Engineer: What part of the target does the binder cover?

Analyst: A surface of strands, loops and helices on a bacterial GNAT family acetyltransferase, where nonpolar side chains mix with arginines and a lysine. The structures and binding effects here all come from a model, and none has been measured.

Engineer: This is the target: MSTLAPVRLRIVPVSFREATAFIAAHHRHYRPPRGMKFAIGIEHAGHLVGVATAGRPVARLLDDDSTVEVTRTCTLGHHGANSKLYGACWRAARAMGYDRMVTYTQHGETGASLRAAGLVAVTDLRPRSGWSTPGRPRQDRGVDRIARVRWEIRAGDAAAAV

And this is the starting design, a minibinder: QSPAVVLAQAILQKWRDMKKTNLELLKMSEEEQFKLFRKFAKELAAEGGEDAEKLAEIANMDDKEFRKVAKKGLKIYLAFVGDDIKEELAEAQ

Computed backbone of the complex, before any changes:
Amino acid sequence: MSTLAPVRLRIVPVSFREATAFIAAHHRHYRPPRGMKFAIGIEHAGHLVGVATAGRPVARLLDDDSTVEVTRTCTLGHHGANSKLYGACWRAARAMGYDRMVTYTQHGETGASLRAAGLVAVTDLRPRSGWSTPGRPRQDRGVDRIARVRWEIRAGDAAAAV
Amino acid sequence: QSPAVVLAQAILQKWRDMKKTNLELLKMSEEEQFKLFRKFAKELAAEGGEDAEKLAEIANMDDKEFRKVAKKGLKIYLAFVGDDIKEELAEAQ
């Protein structure tokens, strides 16, 4: 609590190494991304309280040179930190020339911070069935094990123009 | 990472360290801004961090090439801090 002005969340620089170290320290089972186009941090009261990384879309059909994916976000729970990171990522992606940003939530996550940043849910990605014949499950390919929702924001949406 | 992104990150670090507002940055002339941004790249390159080689390359660009990188780097920087600018404008009223 500041008597002159509130201490605000501030967008701050992070290197790729710093971003991956933060994610590793605060998500025990999270694997860092292999690469990124950019990363940003968010700070409160002089302390790093979150990071986001953005890179090429993992889904090959989305990898069209005009789309970026927020591949990881990790915050310590400060109100508004996630939505501020997503907003900063999108504005930066637009300044770099991208026309679409995508990211994913796990089944059961509300996506409130994504909605606050102007993203919309566009695809419900169910886990793939393991059955190719009755009684014999298909081998899981890893990325299909957990239901996910794809979210996106595109250039030209009225909310994106602000 | 492109040179413009590297420079935008350098601006984000060095301007914050100066404890100045984004409104103060926007009031500077383009010439003043670009001289400052080259200085930021030089200083961070000398510190020897993760991006030191890229920052040294940026700092040593001729004026024509540097101005192209700095224009884009500033655009990316302002995009990163867009919410901070809104908050600064609200506080100034």

How do they meet?

Analyst: The binder's first helix lies along target residues I11 to P13. Its fifth helix covers the target's F38, I40, A92 and M96 and pairs acidic side chains with the target's R8, K84 and R91. A binder loop reaches the target's S15 and R17. Each step mutates the binder and is compared with the incumbent, the best design so far.

Engineer: Start with Q13->V. In the first helix, this glutamine rests against target P13.

Analyst: Predicted binding is far weaker. Valine makes no lasting contact, and the binder's L12 and R16 both come off target V12. Branched close to the backbone, valine suits helices poorly and may unsettle this one.

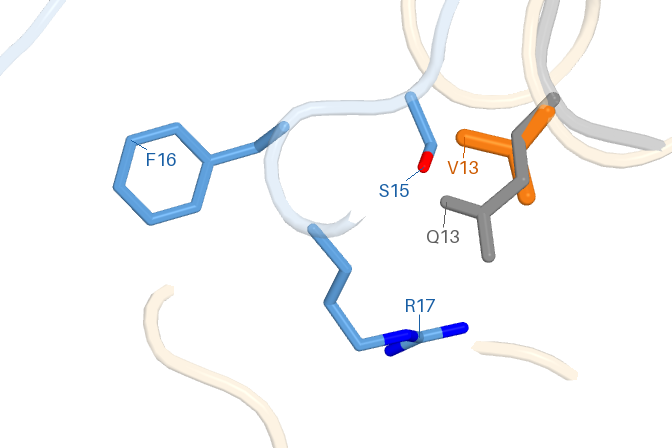
Q13->V, with the old binder overlaid on the new pose near target S15, F16 and R17; old side chains are gray, new ones orange and target residues blue. Dashes in these pictures mark polar contacts in a single prediction; the text counts only contacts that most of the models share.

Engineer: What about L12->D? The neighboring leucine lies against target I11, V12 and P13.

Analyst: It underperforms badly in silico. Aspartate gains a salt bridge with target R10, but binder Q9 loses its hydrogen bond to the target's A39 backbone, and binder F80 leaves target F38. A charge probably sits poorly on this nonpolar stretch, even with a partner nearby.

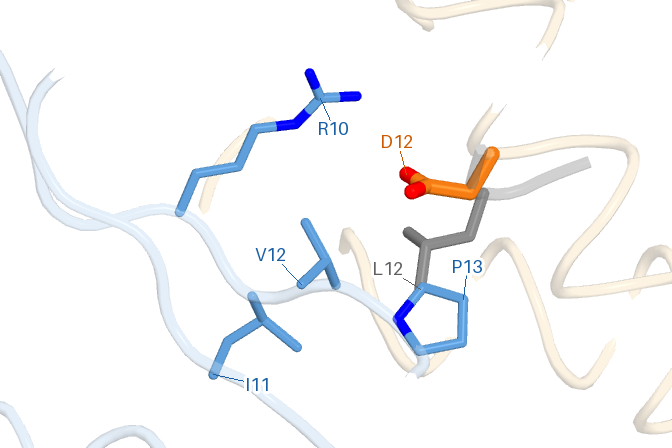
L12->D beside target R10, I11, V12 and P13.

Engineer: And Q13->K, replacing the glutamine on target P13?

Analyst: Predicted binding is stronger, and this becomes the incumbent. Lysine keeps the P13 contact, and binder Q1 now meets target F16. Its unbranched chain may suit the helix while lying along the proline ring.

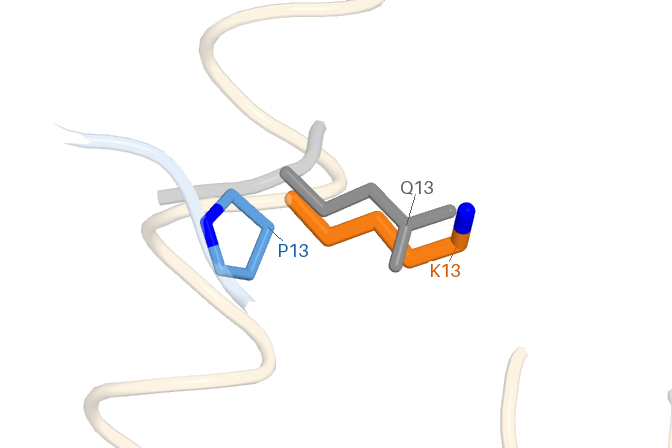
Q13->K beside target P13.

Engineer: Try F80->Q in the fifth helix. The ring touches target F38, I40 and A92, and its backbone hydrogen-bonds to target R91.

Analyst: Predicted binding is about the same, so the incumbent stays. Glutamine still reaches I40 and A92, though it loses the other contacts. Binder D84 gains a hydrogen bond to the target's I11 backbone and a salt bridge with target K84, which may compensate.

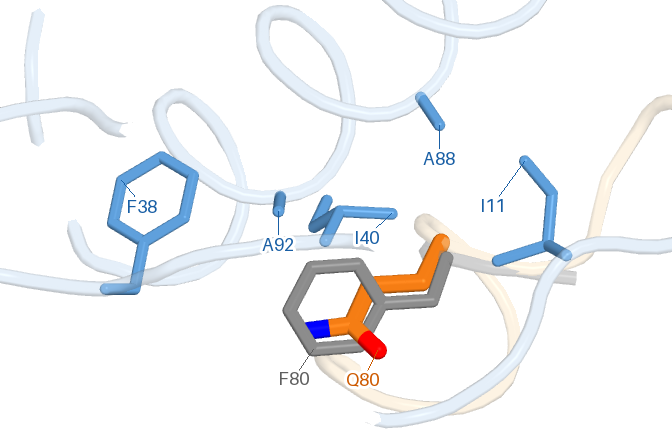
F80->Q among target I11, F38, I40, A88 and A92.

Engineer: Further along that helix is E87->K. The glutamate forms a salt bridge with target R8.

Analyst: That one underperforms in silico. Lysine finds no stable partner, and binder E91 also loses its bridge to R8. The reversal likely removes an attraction to a positive patch.

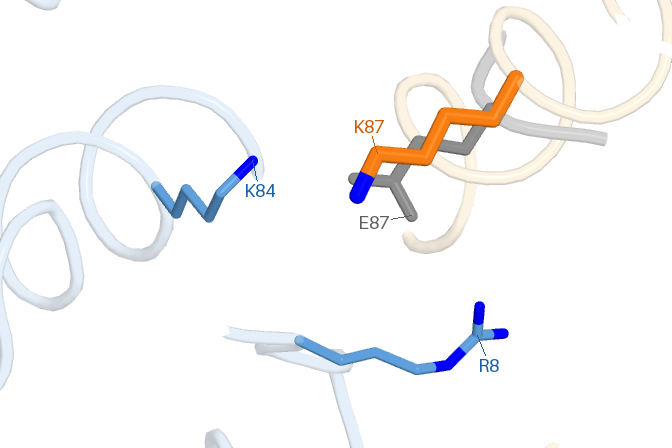
E87->K near target R8 and K84.

Engineer: How does L12->E fare? In the incumbent, the leucine contacts target V12 and P13.

Analyst: Much weaker binding is predicted. Glutamate retains only P13. Again binder Q9 loses its bond to target A39, and binder F80 trades target F38 for P13. A longer acid apparently fits no better.

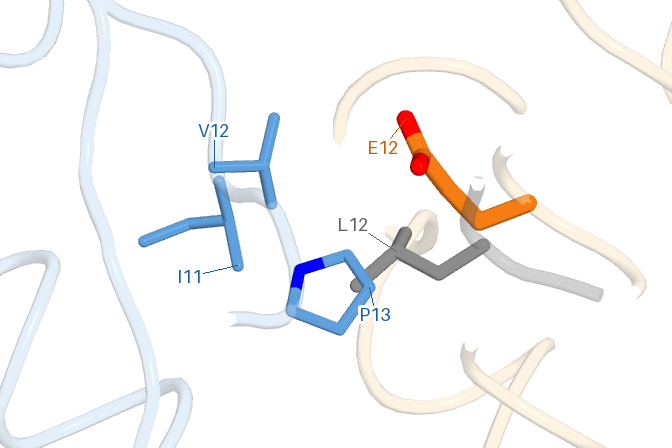
L12->E beside target I11, V12 and P13.

Engineer: Take F80->G, removing the ring that sits on target F38, I40 and A92.

Analyst: In silico it underperforms by a wide margin. Glycine merely grazes target I11, A88 and R91. Unlike glutamine, it has no side chain to reach I40 and A92, so it probably leaves a hollow.

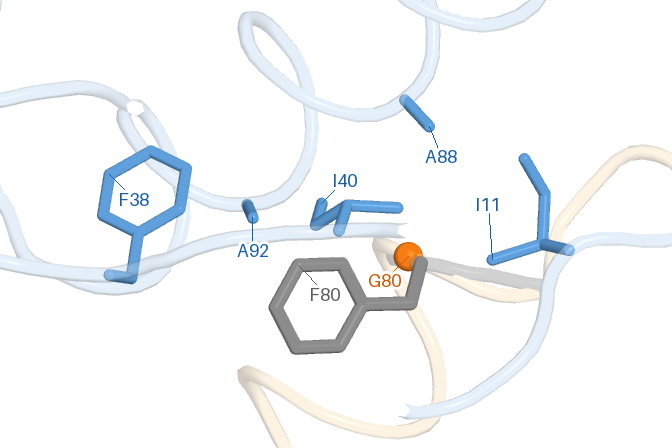
F80->G among target I11, F38, I40, A88 and A92.

Engineer: What does L12->K do to the leucine's place on target V12 and P13?

Analyst: Predicted binding is far weaker. Lysine touches both residues, yet binder Q9 and F80 slip as they do with the acids. Either charge seems to disturb the seating, which suggests that leucine's nonpolar character matters.

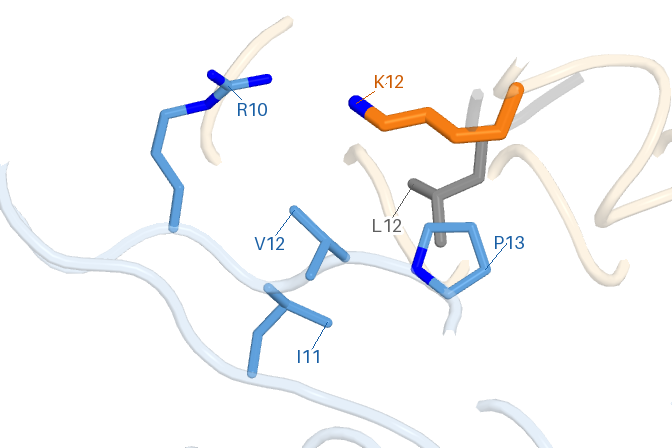
L12->K beside target R10, I11, V12 and P13.

Engineer: Now D83->Y. This fifth-helix aspartate bridges to target K84 and R91.

Analyst: The mutant underperforms heavily in silico. Tyrosine leans on K84, but the salt bridges are gone. A neutral ring presumably cannot replace an acid between positive side chains.

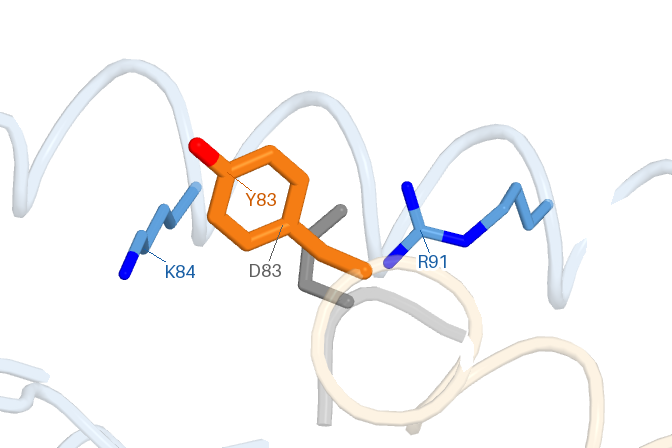
D83->Y near target K84 and R91.

Engineer: And D83->N, for the same aspartate between target K84 and R91?

Analyst: Predicted binding is weaker, though less so than with tyrosine. Asparagine only brushes those residues. It has nearly the shape of aspartate, which points to the charge as what counts.

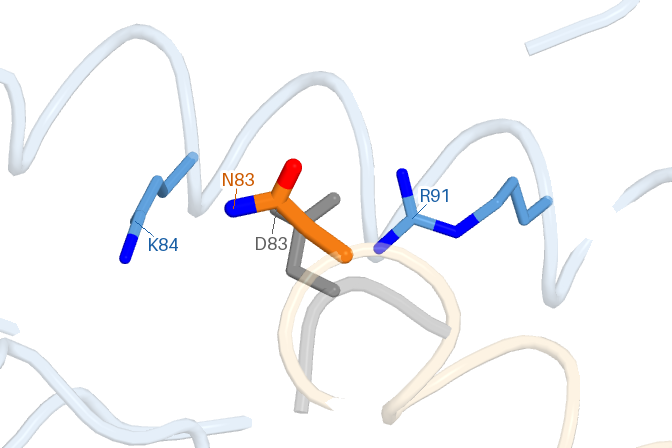
D83->N near target K84 and R91.

Engineer: In the loop there is E50->R. The glutamate hydrogen-bonds to target S15 and to the backbone of target R17.

Analyst: Binding is predicted to be much weaker. Arginine loses those bonds and hardly reaches R17. It cannot accept hydrogen bonds as a carboxylate does, and R17 may repel it.

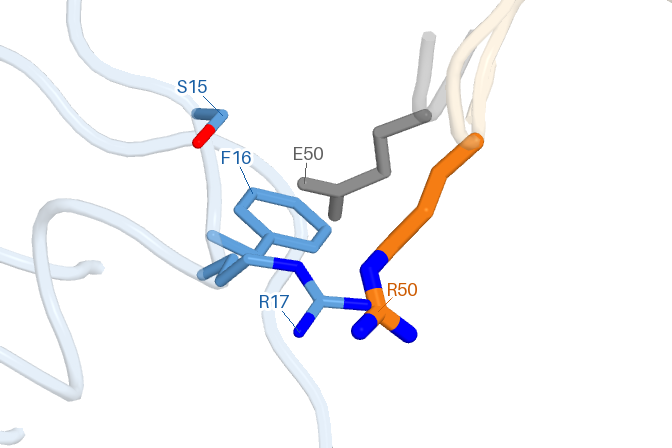
E50->R near target S15, F16 and R17.

Engineer: What about E50->D, shortening the acid that meets target S15 and R17?

Analyst: It is level with the incumbent in silico and is not kept. Aspartate preserves the S15 hydrogen bond and forms a salt bridge with R17. Either acid appears to serve.

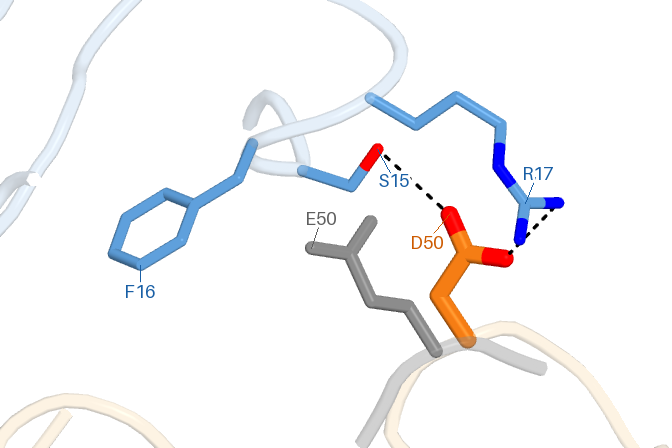
E50->D near target S15, F16 and R17.

Engineer: Consider E87->R, at the glutamate paired with target R8.

Analyst: Predicted binding is weaker. The new arginine does touch R8, but that brings like charges together. As with lysine, the lost salt bridge is the likely cost.

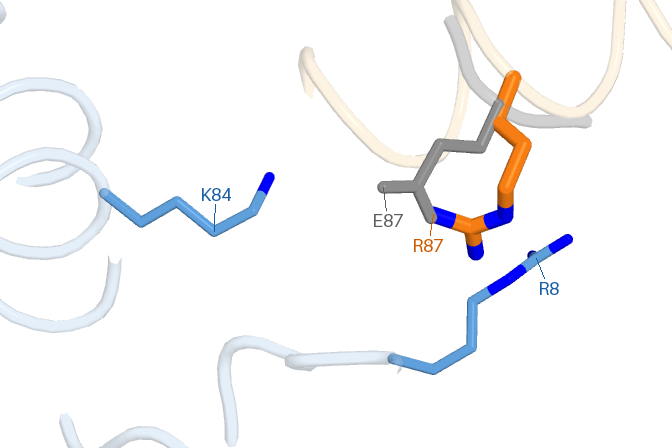
E87->R near target R8 and K84.

Engineer: How about F80->W, enlarging the ring on target F38, I40 and A92?

Analyst: It outperforms the incumbent in silico and takes its place. Tryptophan keeps those contacts and the backbone bond to target R91 while adding target A88, and binder V5 reaches target F38. The broader ring probably fills this nonpolar site more completely.

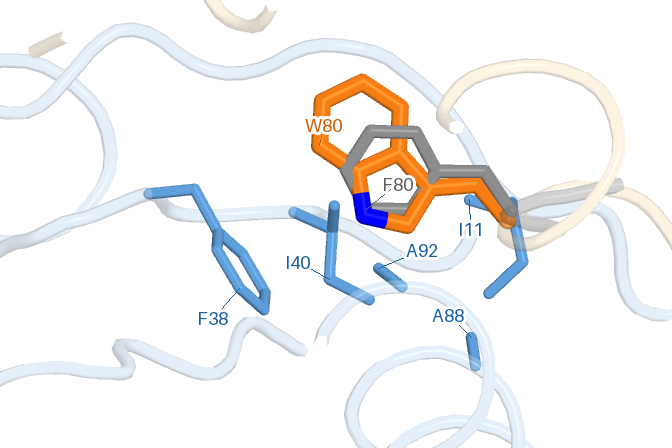
F80->W among target I11, F38, I40, A88 and A92.

Engineer: Next door is A79->G. The alanine touches target R91 and hydrogen-bonds to it through the backbone.

Analyst: Stronger binding is predicted, so the incumbent now carries K13, W80 and G79. Glycine keeps the backbone bond but gives up the packing against R91, and contacts elsewhere are lost too. The contacts do not explain this gain.

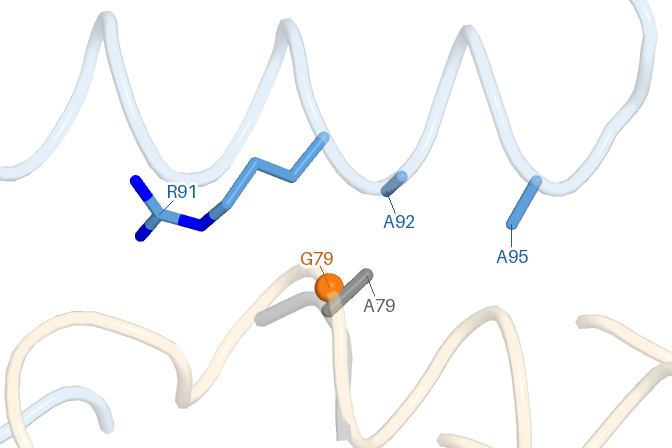
A79->G near target R91, A92 and A95.

Engineer: What happens with K13->A, trimming the lysine that lies on target P13?

Analyst: Predicted binding is essentially unchanged, and lysine stays. Alanine scarcely meets P13, while binder L12 picks up target I11 and binder Q9 bonds to the target's V14 backbone. The long side chain looks dispensable here. Alanine and lysine both favor helices, which fits the idea that valine's branching is the problem.

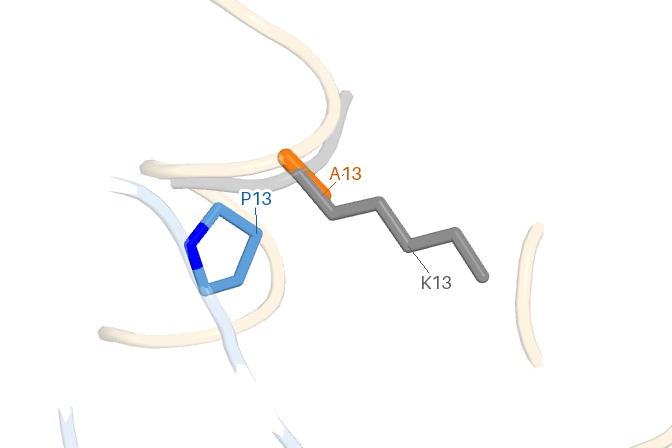
K13->A beside target P13.

Engineer: And L12->D on this incumbent, where the leucine still covers target V12 and P13?

Analyst: It again underperforms severely in silico. Aspartate touches only P13, binder Q9 loses its bond to target A39, and binder R16 leaves target V12 for the like-charged R10. The mutations adopted since the start do not seem to make a charge tolerable here.

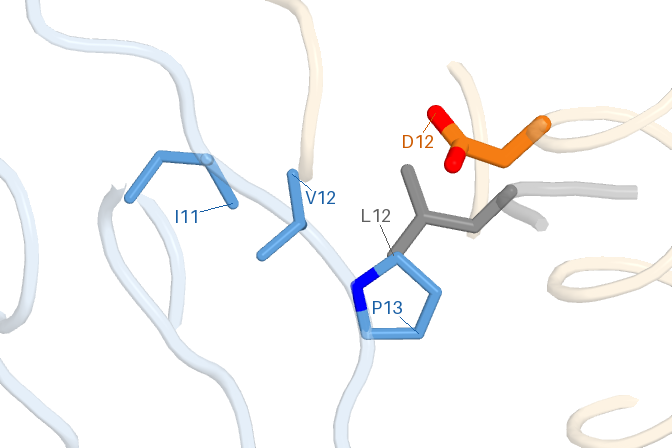
L12->D beside target I11, V12 and P13.

Engineer: Then K75->M. This fifth-helix lysine only skims target A95.

Analyst: Predicted binding hardly differs, so the incumbent stands. Methionine is just as loosely engaged with A95, and nearby contacts are both gained and lost. The position is probably too peripheral for this swap to matter.

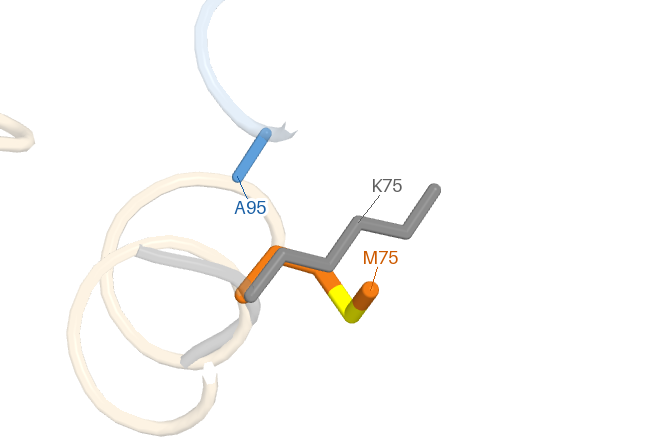
K75->M near target A95.

Engineer: Which design comes out best overall?

Analyst: The one combining Q13->K, F80->W and A79->G. Its predicted binding is far stronger than that of the start, and its interface is modelled with confidence.

Its sequence is: QSPAVVLAQAILKKWRDMKKTNLELLKMSEEEQFKLFRKFAKELAAEGGEDAEKLAEIANMDDKEFRKVAKKGLKIYLGWVGDDIKEELAEAQ

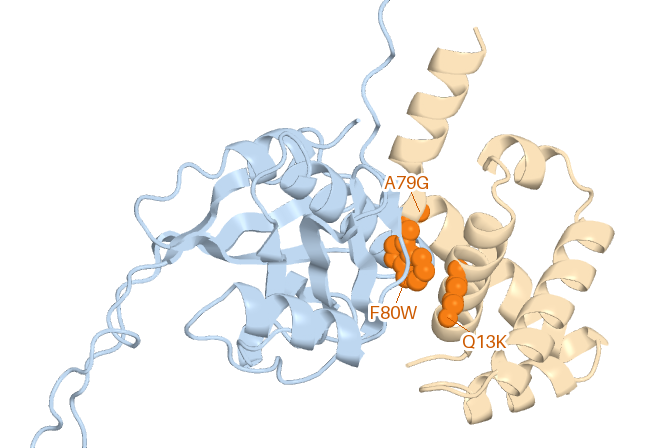
The final complex, with the target pale blue, the binder pale orange and the side chains that differ from the start as orange spheres.

Engineer: So what does this target want from a binder?

Analyst: The predictions favor nonpolar anchors flanked by acids. Binder position 12 does best as leucine against target V12 and P13, and every charged replacement tried there is costly. Position 80 needs a side chain that reaches target I40 and A92. Glutamine is tolerated, but tryptophan, which also covers target F38, is preferred.

Around those anchors, the predictions favor aspartate at binder position 83 for target K84 and R91, glutamate at 87 for target R8, and either acid at 50 for target S15 and R17. Glycine is favored at 79, for unclear reasons. Position 13 accepts lysine or alanine, and 75 accepts lysine or methionine. The things to avoid are a charge at 12, valine at 13, glycine at 80, a neutral residue at 83, and a positive charge at 50 or 87.